The target is a Lar family restriction alleviation protein from Clostridium. The site in question spans a set of beta strands, a short helix and the loop that follows it, and mixes hydrophobic side chains with charged ones. The binder is a nanobody.

Target sequence: MIWIECIKSIASTGKAGKCPYCGNINTDYAHVKVDNENGYLDVWCNECKKMGHISRVRINKEIKNVINLDEVHKVIPKYEITY

Starting nanobody: DVQLQASGGGSVQAGGSLRLSCVASQNISSFILLGWYRQVPGSQRERVALILIGFIYYAGSVEGRFTISRDNAKNSIYLQMNNLKPEDSAVYYCRAATLYDYWGQGTQVTVSS

Predicted complex (target, then binder):
């Protein structure tokens, strides 16, 4: 899971940190709420135009930067998904 | 400017099938959100099925019965609706969104018992 360090960084600091491909800190993320308790996480690098998609994420009150399905196009870019 | 043309609605008996089509006037490969919504008069438009980046959403009431798909070569979005129920009766609207948000004109689906 090449995006694992970004996922850890989001959980501990609220920021995605360094891109695993290029090292640039121009990264971002969003949690997308699917139902009351569940969703997914997208994390991306704006330099490489690559992104990670982490399914089956629990959405609770401590999860930061949560958006609704209807808002995805306003926040999440269409980059290349890598795993 | 993108125009979406929805078609394929009609009247069917419960248990029947319909296939909705939505043709875009431009290439849809770059769109972040493609999907189908539905609305009954007097209610808010509700999500039915969405193609997102890395995720396909289905409303709980249609999961297992409806399948959303896309054909980028034909600039089209489809909704295959199987085992239709009277509560599926609504106007179905396709949506395609990137920076801008585009909606089709709607196609009526009527399911009788």
């Amino acid at each position: 899971m090449i995006w694992i360090e970004c996922i850890k960084s989001i959980a501990s600091t609220g920021k995605a940190g360094k891109c695993p491909y290029c090292g640039n800190i121009n990264t971002d993320y969003a949690h997308v709420k699917v139902d009351n308790e569940n969703g997914y996480l997208d994390v991306w690098c704006n330099e490489c135009k690559k992104m990670g998609h982490i399914s089956r994420v629990r959405i609770n009150k401590e999860i930061k930067n949560v958006i609704n399905l209807d808002e995805v196009h306003k926040v999440i870019p269409k980059y290349e998904i890598t795993y | 400017d993108v125009q979406l043309q929805a078609s394929g609605g009609g009247s069917v008996q419960a248990g029947g099938s319909l296939r909705l089509s939505c043709v875009a006037s431009q290439n849809i490969s770059s769109f972040i959100l493609l999907g189908w919504y539905r609305q009954v008069p007097g209610s808010q438009r509700e999500r039915v099925a969405l193609i997102l980046i890395g995720f396909i959403y289905y409303a709980g009431s249609v999961e297992g019965r409806f399948t959303i798909s896309r054909d980028n070569a034909k600039n089209s979005i489809y909704l295959q609706m199987n085992n239709l129920k009277p509560e599926d009766s609504a106007v179905y609207y396709c949506r395609a969104a990137t920076l801008y948000d585009y909606w089709g004109q709607g196609t009526q689906v009527t399911v009788s018992s």

Numbering runs sequentially along each chain, with no antibody scheme applied. At the start, the nanobody's CDR2 lies against target strand residues V34, Y40 and H53, CDR1 meets the stretch from target V72 to K78, and CDR3 touches target H73. All structures and binding effects here are computed, and none has been checked in the lab. Each variant is built on the best design so far, the baseline, and compared with it.

## Variant 1: S30->D and F55->W

Combining S30->D in CDR1 with F55->W in CDR2 gives a better predicted binder. F55 lay against target V34, Y40 and L69, while the larger tryptophan rests on target Y40 and H53. Binder L50 picks up target L69, and binder R47 hydrogen bonds to the backbone of target V34, though binder G54 loses its backbone hydrogen bond to target H53.

D30, like the serine, only grazes target K78. That makes the tryptophan the more visible change, but the two effects cannot be separated. Both mutations enter the baseline.

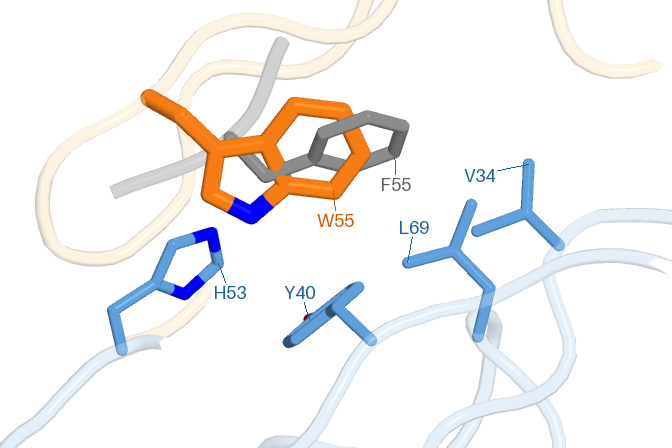
F55->W, with the old side chain in gray, the new one in orange, and target V34, Y40, H53 and L69 in blue. Only one of the repeated predictions is pictured each time, with dashes for its possible hydrogen bonds; the text counts only contacts that most of the models share.

## Variant 2: I32->R

In CDR1, I32->R is expected to help. The isoleucine made nonpolar contact with target V72, H73 and K78. Arginine lies along target H73 and I76 and hydrogen bonds to the H73 backbone. Carbonyls near the end of a helix often lack partners, so a long hydrogen bond donor plausibly suits this spot. Binder S29 loses its backbone hydrogen bond to target K78, but R32 is carried forward.

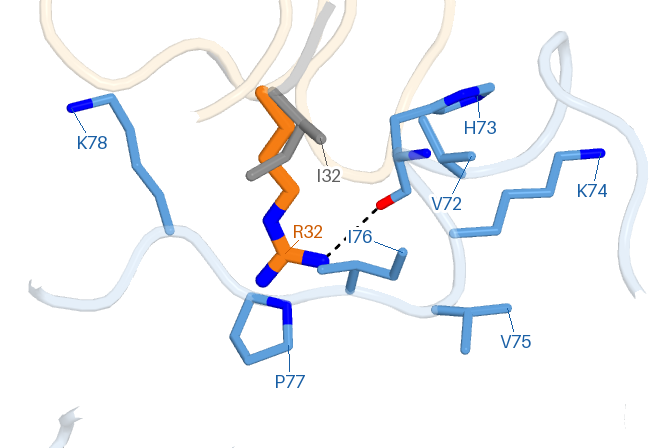
I32->R beside the target segment from V72 to K78.

## Variant 3: W55->M

With W55->M in CDR2, the nanobody is much less likely to bind, by the model. In the current baseline, the tryptophan covers target V34, Y40 and H53. With methionine, no reliable binding arrangement emerges, perhaps because a slim, flexible chain cannot replace a broad, rigid ring. W55 stays.

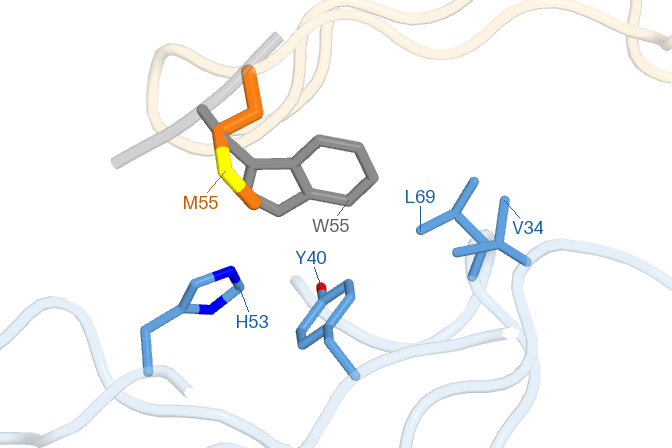
W55->M among target V34, Y40, H53 and L69.

## Variant 4: S29->W and W55->L

The pairing of S29->W in CDR1 and W55->L in CDR2 is computed to be strongly unfavorable. It adds bulk where serine just brushed target K78 and removes the ring lying on target V34, Y40 and H53. The modeled complex is too uncertain to show new contacts, and either mutation could be responsible. Neither is kept.

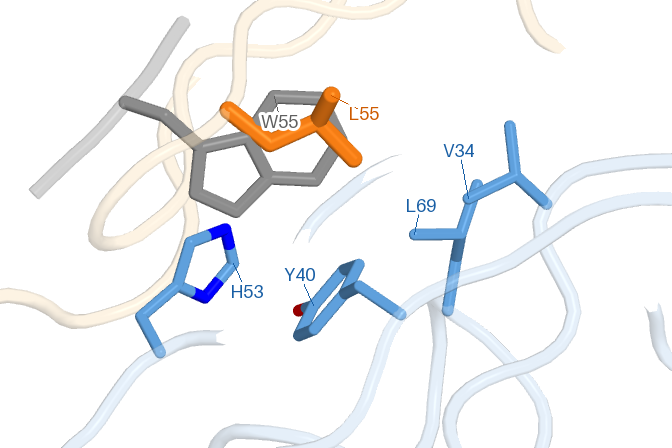
W55->L with target V34, Y40, H53 and L69.

## Variant 5: T98->H

The CDR3 mutation T98->H is computed to be roughly neutral. Threonine hardly reached target H73, whereas histidine leans on target K78 as the nanobody shifts. Binder R32 leaves target H73 and I76 for I81 and the backbone of Y79, and binder L52 meets target V34. The gains and losses seem to cancel, and the baseline stands.

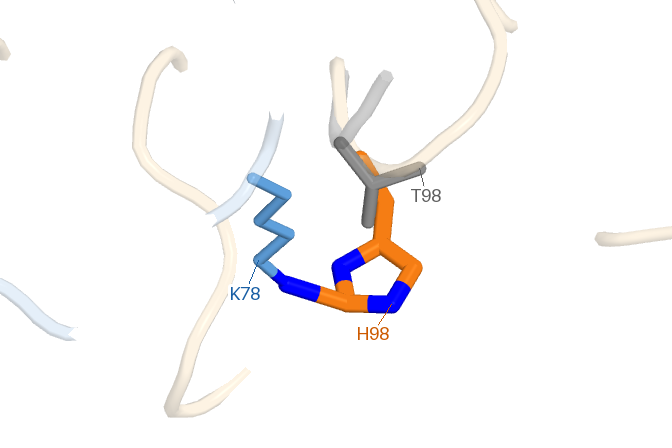
T98->H near target K78, with the old binder overlaid on the new pose.

## Variant 6: R95->K

R95->K, also in CDR3, is inferior by the score. Lysine preserves the arginine's hydrogen bond to the backbone of target D70, and binder L33 and D101 both gain contact with target H73. These contacts do not explain the decline. The baseline keeps R95.

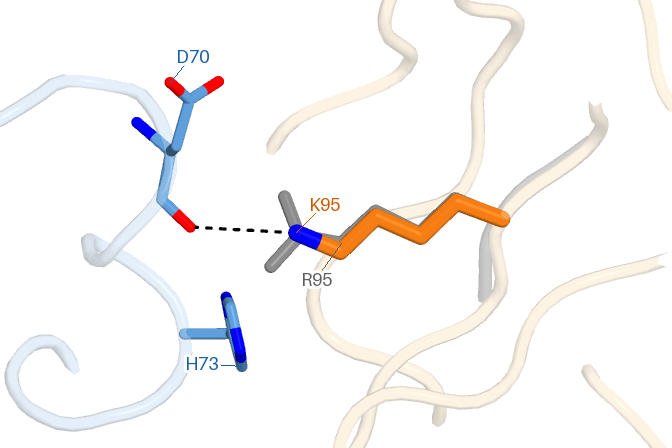
R95->K next to target D70 and H73.

## Variant 7: A97->L

A97->L in CDR3 makes the nanobody more likely to bind, by the model. Alanine touched only target H73, while leucine reaches V72 as well, probably covering more of the helix's nonpolar surface.

The nanobody also repositions. Its D30 now forms a salt bridge and a backbone hydrogen bond with target K78. Its R32 leaves target H73 to lie against V72 and K78 and hydrogen bond to the I76 backbone. Some of the benefit may come from this rearrangement. L97 joins the baseline.

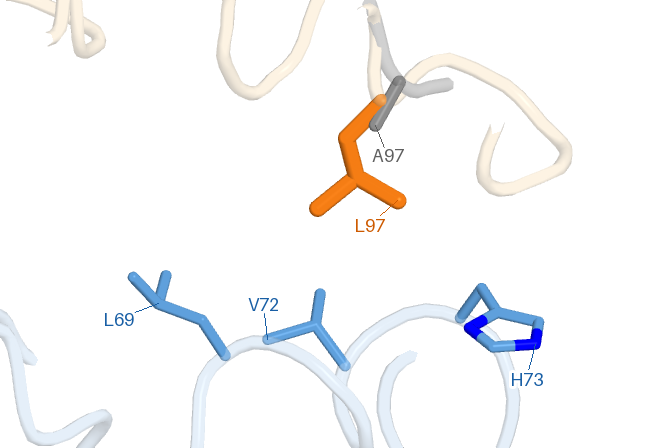
A97->L with target L69, V72 and H73, the old binder superimposed on the new pose.

## Variant 8: R32->I and I53->V

A far poorer predicted binder results from R32->I in CDR1 plus I53->V in CDR2. Isoleucine's side chain cannot reproduce the arginine's hydrogen bond to the backbone of target I76. Valine trims a residue that sat against target H53 and made backbone hydrogen bonds to target H53 and S55. The model cannot place this variant with confidence, and the pair alone does not reveal which loss matters. Both mutations are dropped.

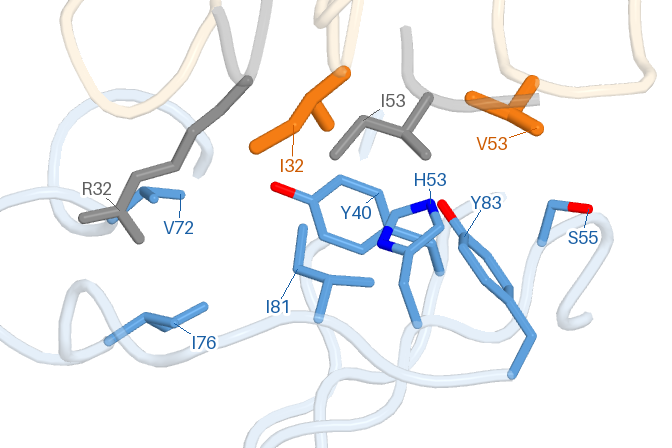
R32->I and I53->V amid target Y40, H53, S55, V72, I76, I81 and Y83.

## Variant 9: T98->D

T98->D in CDR3 is expected to make little difference. Aspartate presses against target K78 and forms a salt bridge, where threonine made only glancing contact. Meanwhile, binder R32 loses its packing against target V72 and K78, and binder D101 loses target H73. The new charge pair may simply offset those losses, especially as binder D30 already pairs with that lysine. T98 remains.

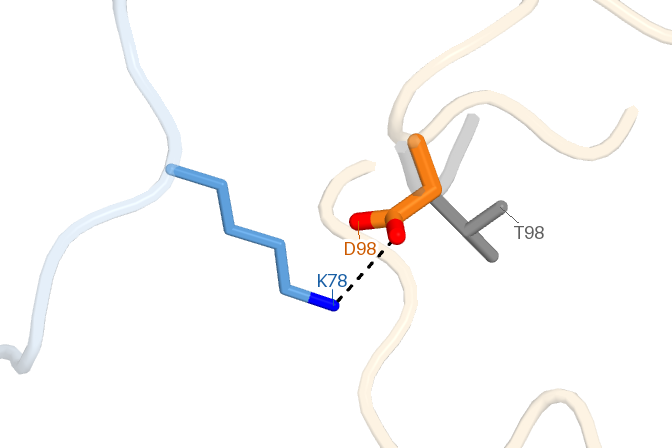
T98->D beside target K78.

## Variant 10: L33->I and I53->H

Together, L33->I in CDR1 and I53->H in CDR2 are far inferior by the score. In the baseline, L33 contacts target L69 and I53 rests on target H53. The variant has no dependable docked structure. Branching close to the backbone at position 33 or a polar ring at position 53 could each disturb the fit, and neither is adopted.

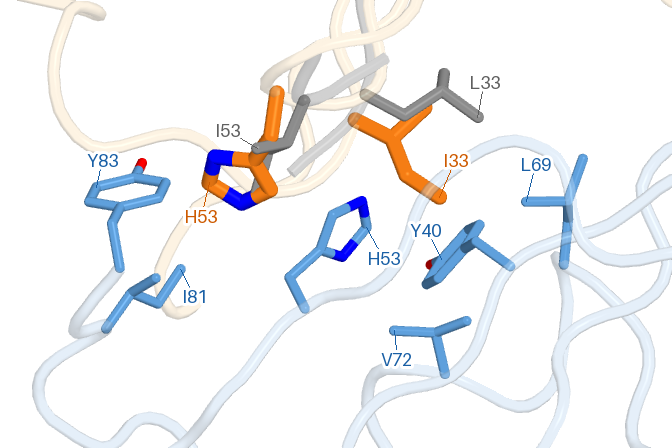
I53->H and L33->I with target Y40, H53, L69, V72, I81 and Y83.

## Variant 11: W55->S

The CDR2 mutation W55->S is expected to hurt badly. In the baseline's present position, the tryptophan spreads over target V34, N38, G39 and R56. Small, polar serine presumably leaves most of that patch uncovered, and the model finds no convincing placement. The baseline is unchanged.

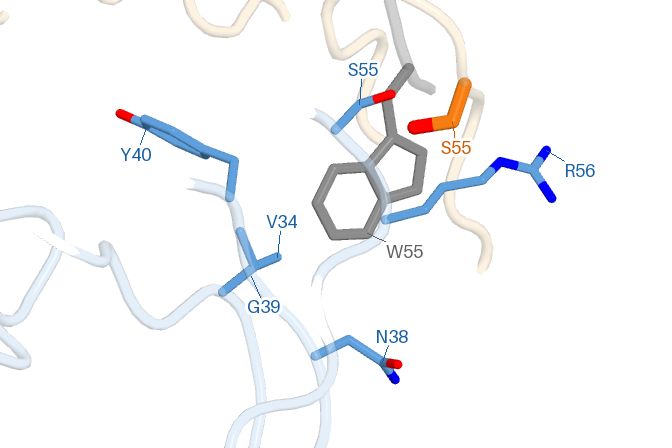
W55->S among target V34, N38, G39, Y40, S55 and R56.

## Variant 12: Y57->H

With Y57->H in CDR2, the nanobody is about as likely to bind as before, by the model. Histidine still lies against target V34 and D35 but lacks the tyrosine's hydrogen bond to D35. Binder R47 gains contact with that aspartate. Either the ring matters more than the hydrogen bond, it seems, or the new contact compensates. Y57 is retained.

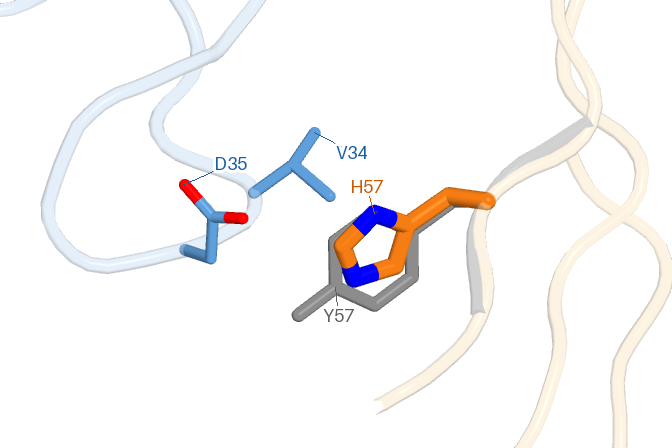
Y57->H alongside target V34 and D35.

## Variant 13: W55->F

Restoring the original CDR2 residue with W55->F is computed to be highly unfavorable. The indole spanning target V34, N38, G39 and R56 becomes a smaller ring, and the predicted complex loses its definition. Phenylalanine did dock in the starting design, so the dependence on tryptophan may reflect how the nanobody now sits. The reversion is discarded.

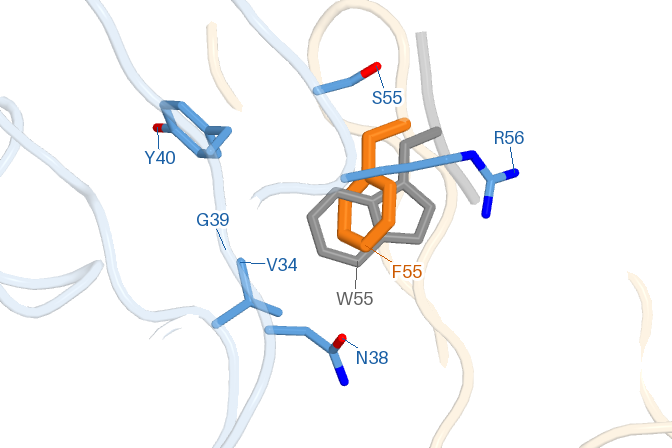
W55->F with target V34, N38, G39, Y40, S55 and R56.

## Variant 14: L33->Y and W55->F

Making L33->Y in CDR1 along with W55->F in CDR2 yields a much poorer predicted binder. Tyrosine adds bulk where leucine met target L69, and no trustworthy arrangement appears. Since W55->F is so damaging alone, this says little about tyrosine except that it offers no rescue. The baseline holds.

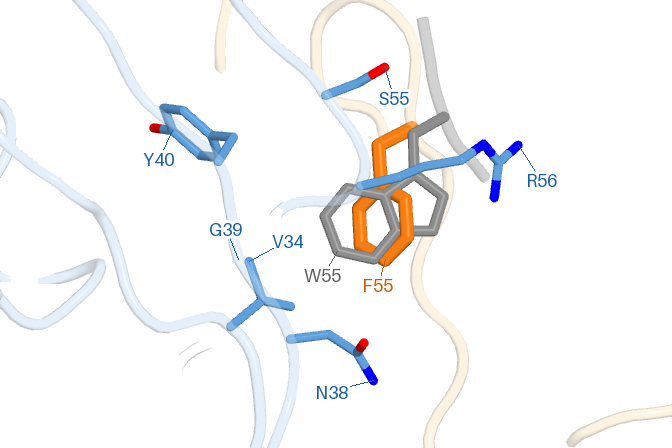
The W55->F mutation near target V34, N38, G39, Y40, S55 and R56.

## Variant 15: Y57->D and R95->Y

Y57->D in CDR2 and R95->Y in CDR3 leave the nanobody far less likely to bind, by the model. The first removes a ring from target V34 and puts a negative charge near target D35, which could repel it. The second replaces an arginine that now only skims target L69 and D70. With the docking uncertain and neither mutation tried alone, the cause stays open. Neither carries forward.

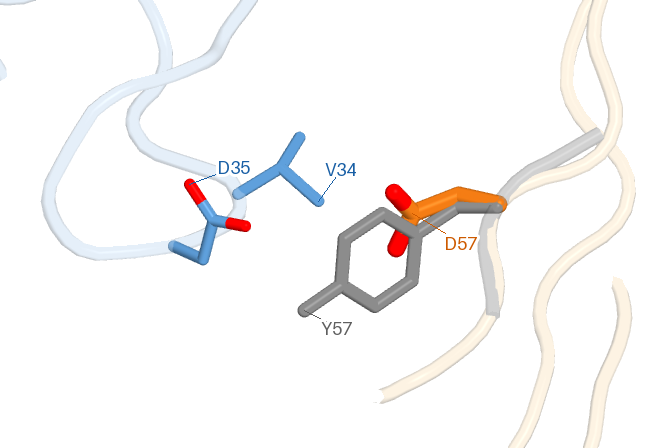
Y57->D by target V34 and D35, with the variant overlaid on the earlier design's pose.

## Variant 16: W55->F and Y100->G

W55->F in CDR2 with Y100->G in CDR3 is expected to hurt severely. Here the model does settle on a complex. Phenylalanine touches target Y40, S55 and R56, giving up the tryptophan's hold on V34, N38 and G39. Glycine makes no lasting contact where tyrosine faintly touched target H73. Backbone hydrogen bonds from binder D30 to target K78 and from binder I53 to target S55 also disappear. The result fits the cost of W55->F alone, and the pair is set aside.

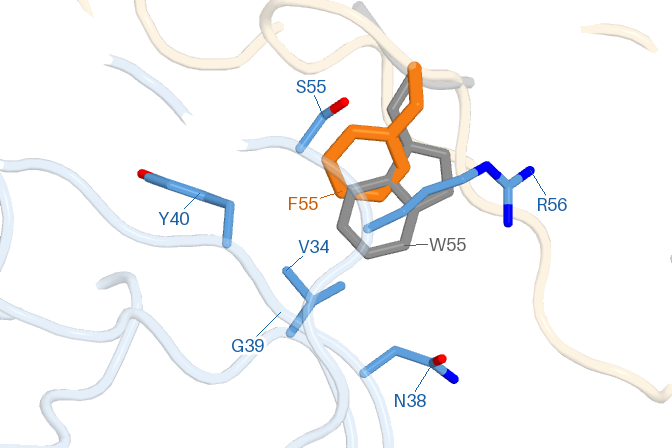
W55->F shown against target V34, N38, G39, Y40, S55 and R56.

## Variant 17: L52->I

By the score, L52->I in CDR2 is greatly inferior. Isoleucine keeps the leucine's contact with target V34 and adds target Y40, so the contacts leave the drop unexplained. One possibility is that branching nearer the backbone strains the loop next to binder I53. L52 stays in place.

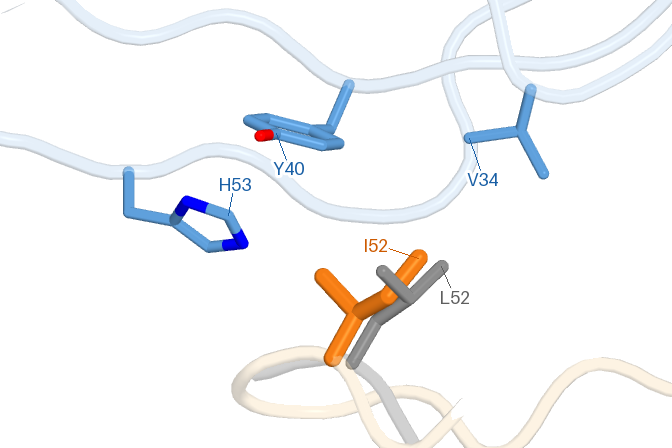
L52->I near target V34, Y40 and H53.

## Variant 18: R32->I

On its own, the CDR1 reversion R32->I is computed to be very unfavorable. Arginine lay along target V72 and K78 and hydrogen bonded to the I76 backbone, but with isoleucine the nanobody has no well-defined position. This mutation could thus account for variant 8 without I53->V. Isoleucine docked in the earliest designs, which suggests that the current arrangement leans more heavily on arginine's reach and polar tip. R32 is kept.

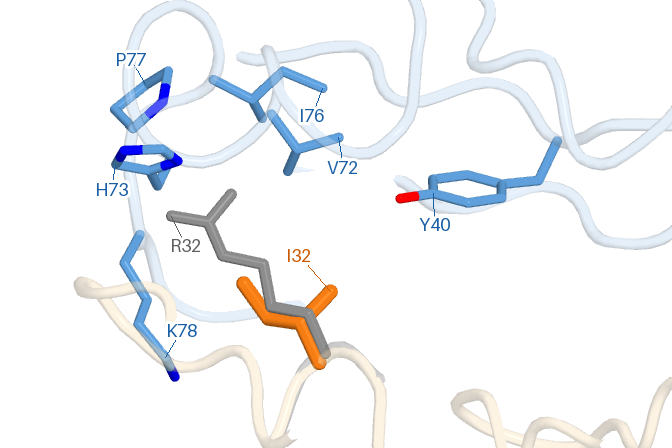
R32->I with target Y40, V72, H73, I76, P77 and K78, the variant superimposed on the earlier design's pose.

## The final design

The best design is variant 7, carrying S30->D, I32->R, F55->W and A97->L. It is a far better predicted binder than the start, and its interface is modeled with confidence.

Final sequence: DVQLQASGGGSVQAGGSLRLSCVASQNISDFRLLGWYRQVPGSQRERVALILIGWIYYAGSVEGRFTISRDNAKNSIYLQMNNLKPEDSAVYYCRALTLYDYWGQGTQVTVSS

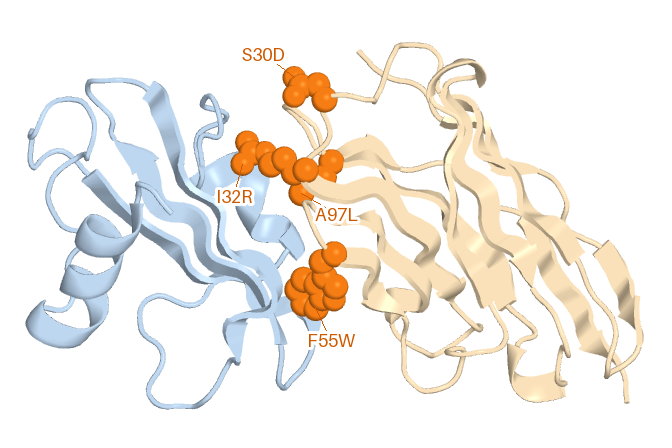
The whole final complex, with the target in pale blue, the binder in pale orange and side chains that differ from the start as orange spheres.

## What this target wants

On the target's strands, the predictions favor a closely fitted CDR2. The clearest preference is for tryptophan at binder position 55, covering target V34, N38, G39 and R56. Beside it, leucine is preferred to isoleucine at binder position 52, I53 supplies backbone hydrogen bonds, and either tyrosine or histidine serves at 57.

On the helix and loop, the predictions favor leucine over alanine at binder position 97, against target V72 and H73, and arginine at 32, which can both pack and reach the target's backbone. Binder D30 pairs with target K78, though its own contribution is never isolated. Reaching that lysine from binder position 98 brings no net predicted gain.

The changes to avoid, by the model, are shrinking binder W55 and returning R32 to isoleucine. Even the conservative swaps L52->I and R95->K are expected to hurt despite adding contacts. Binder positions 33 and 53, and an acid at 57, also call for caution, although that evidence comes only from paired mutations.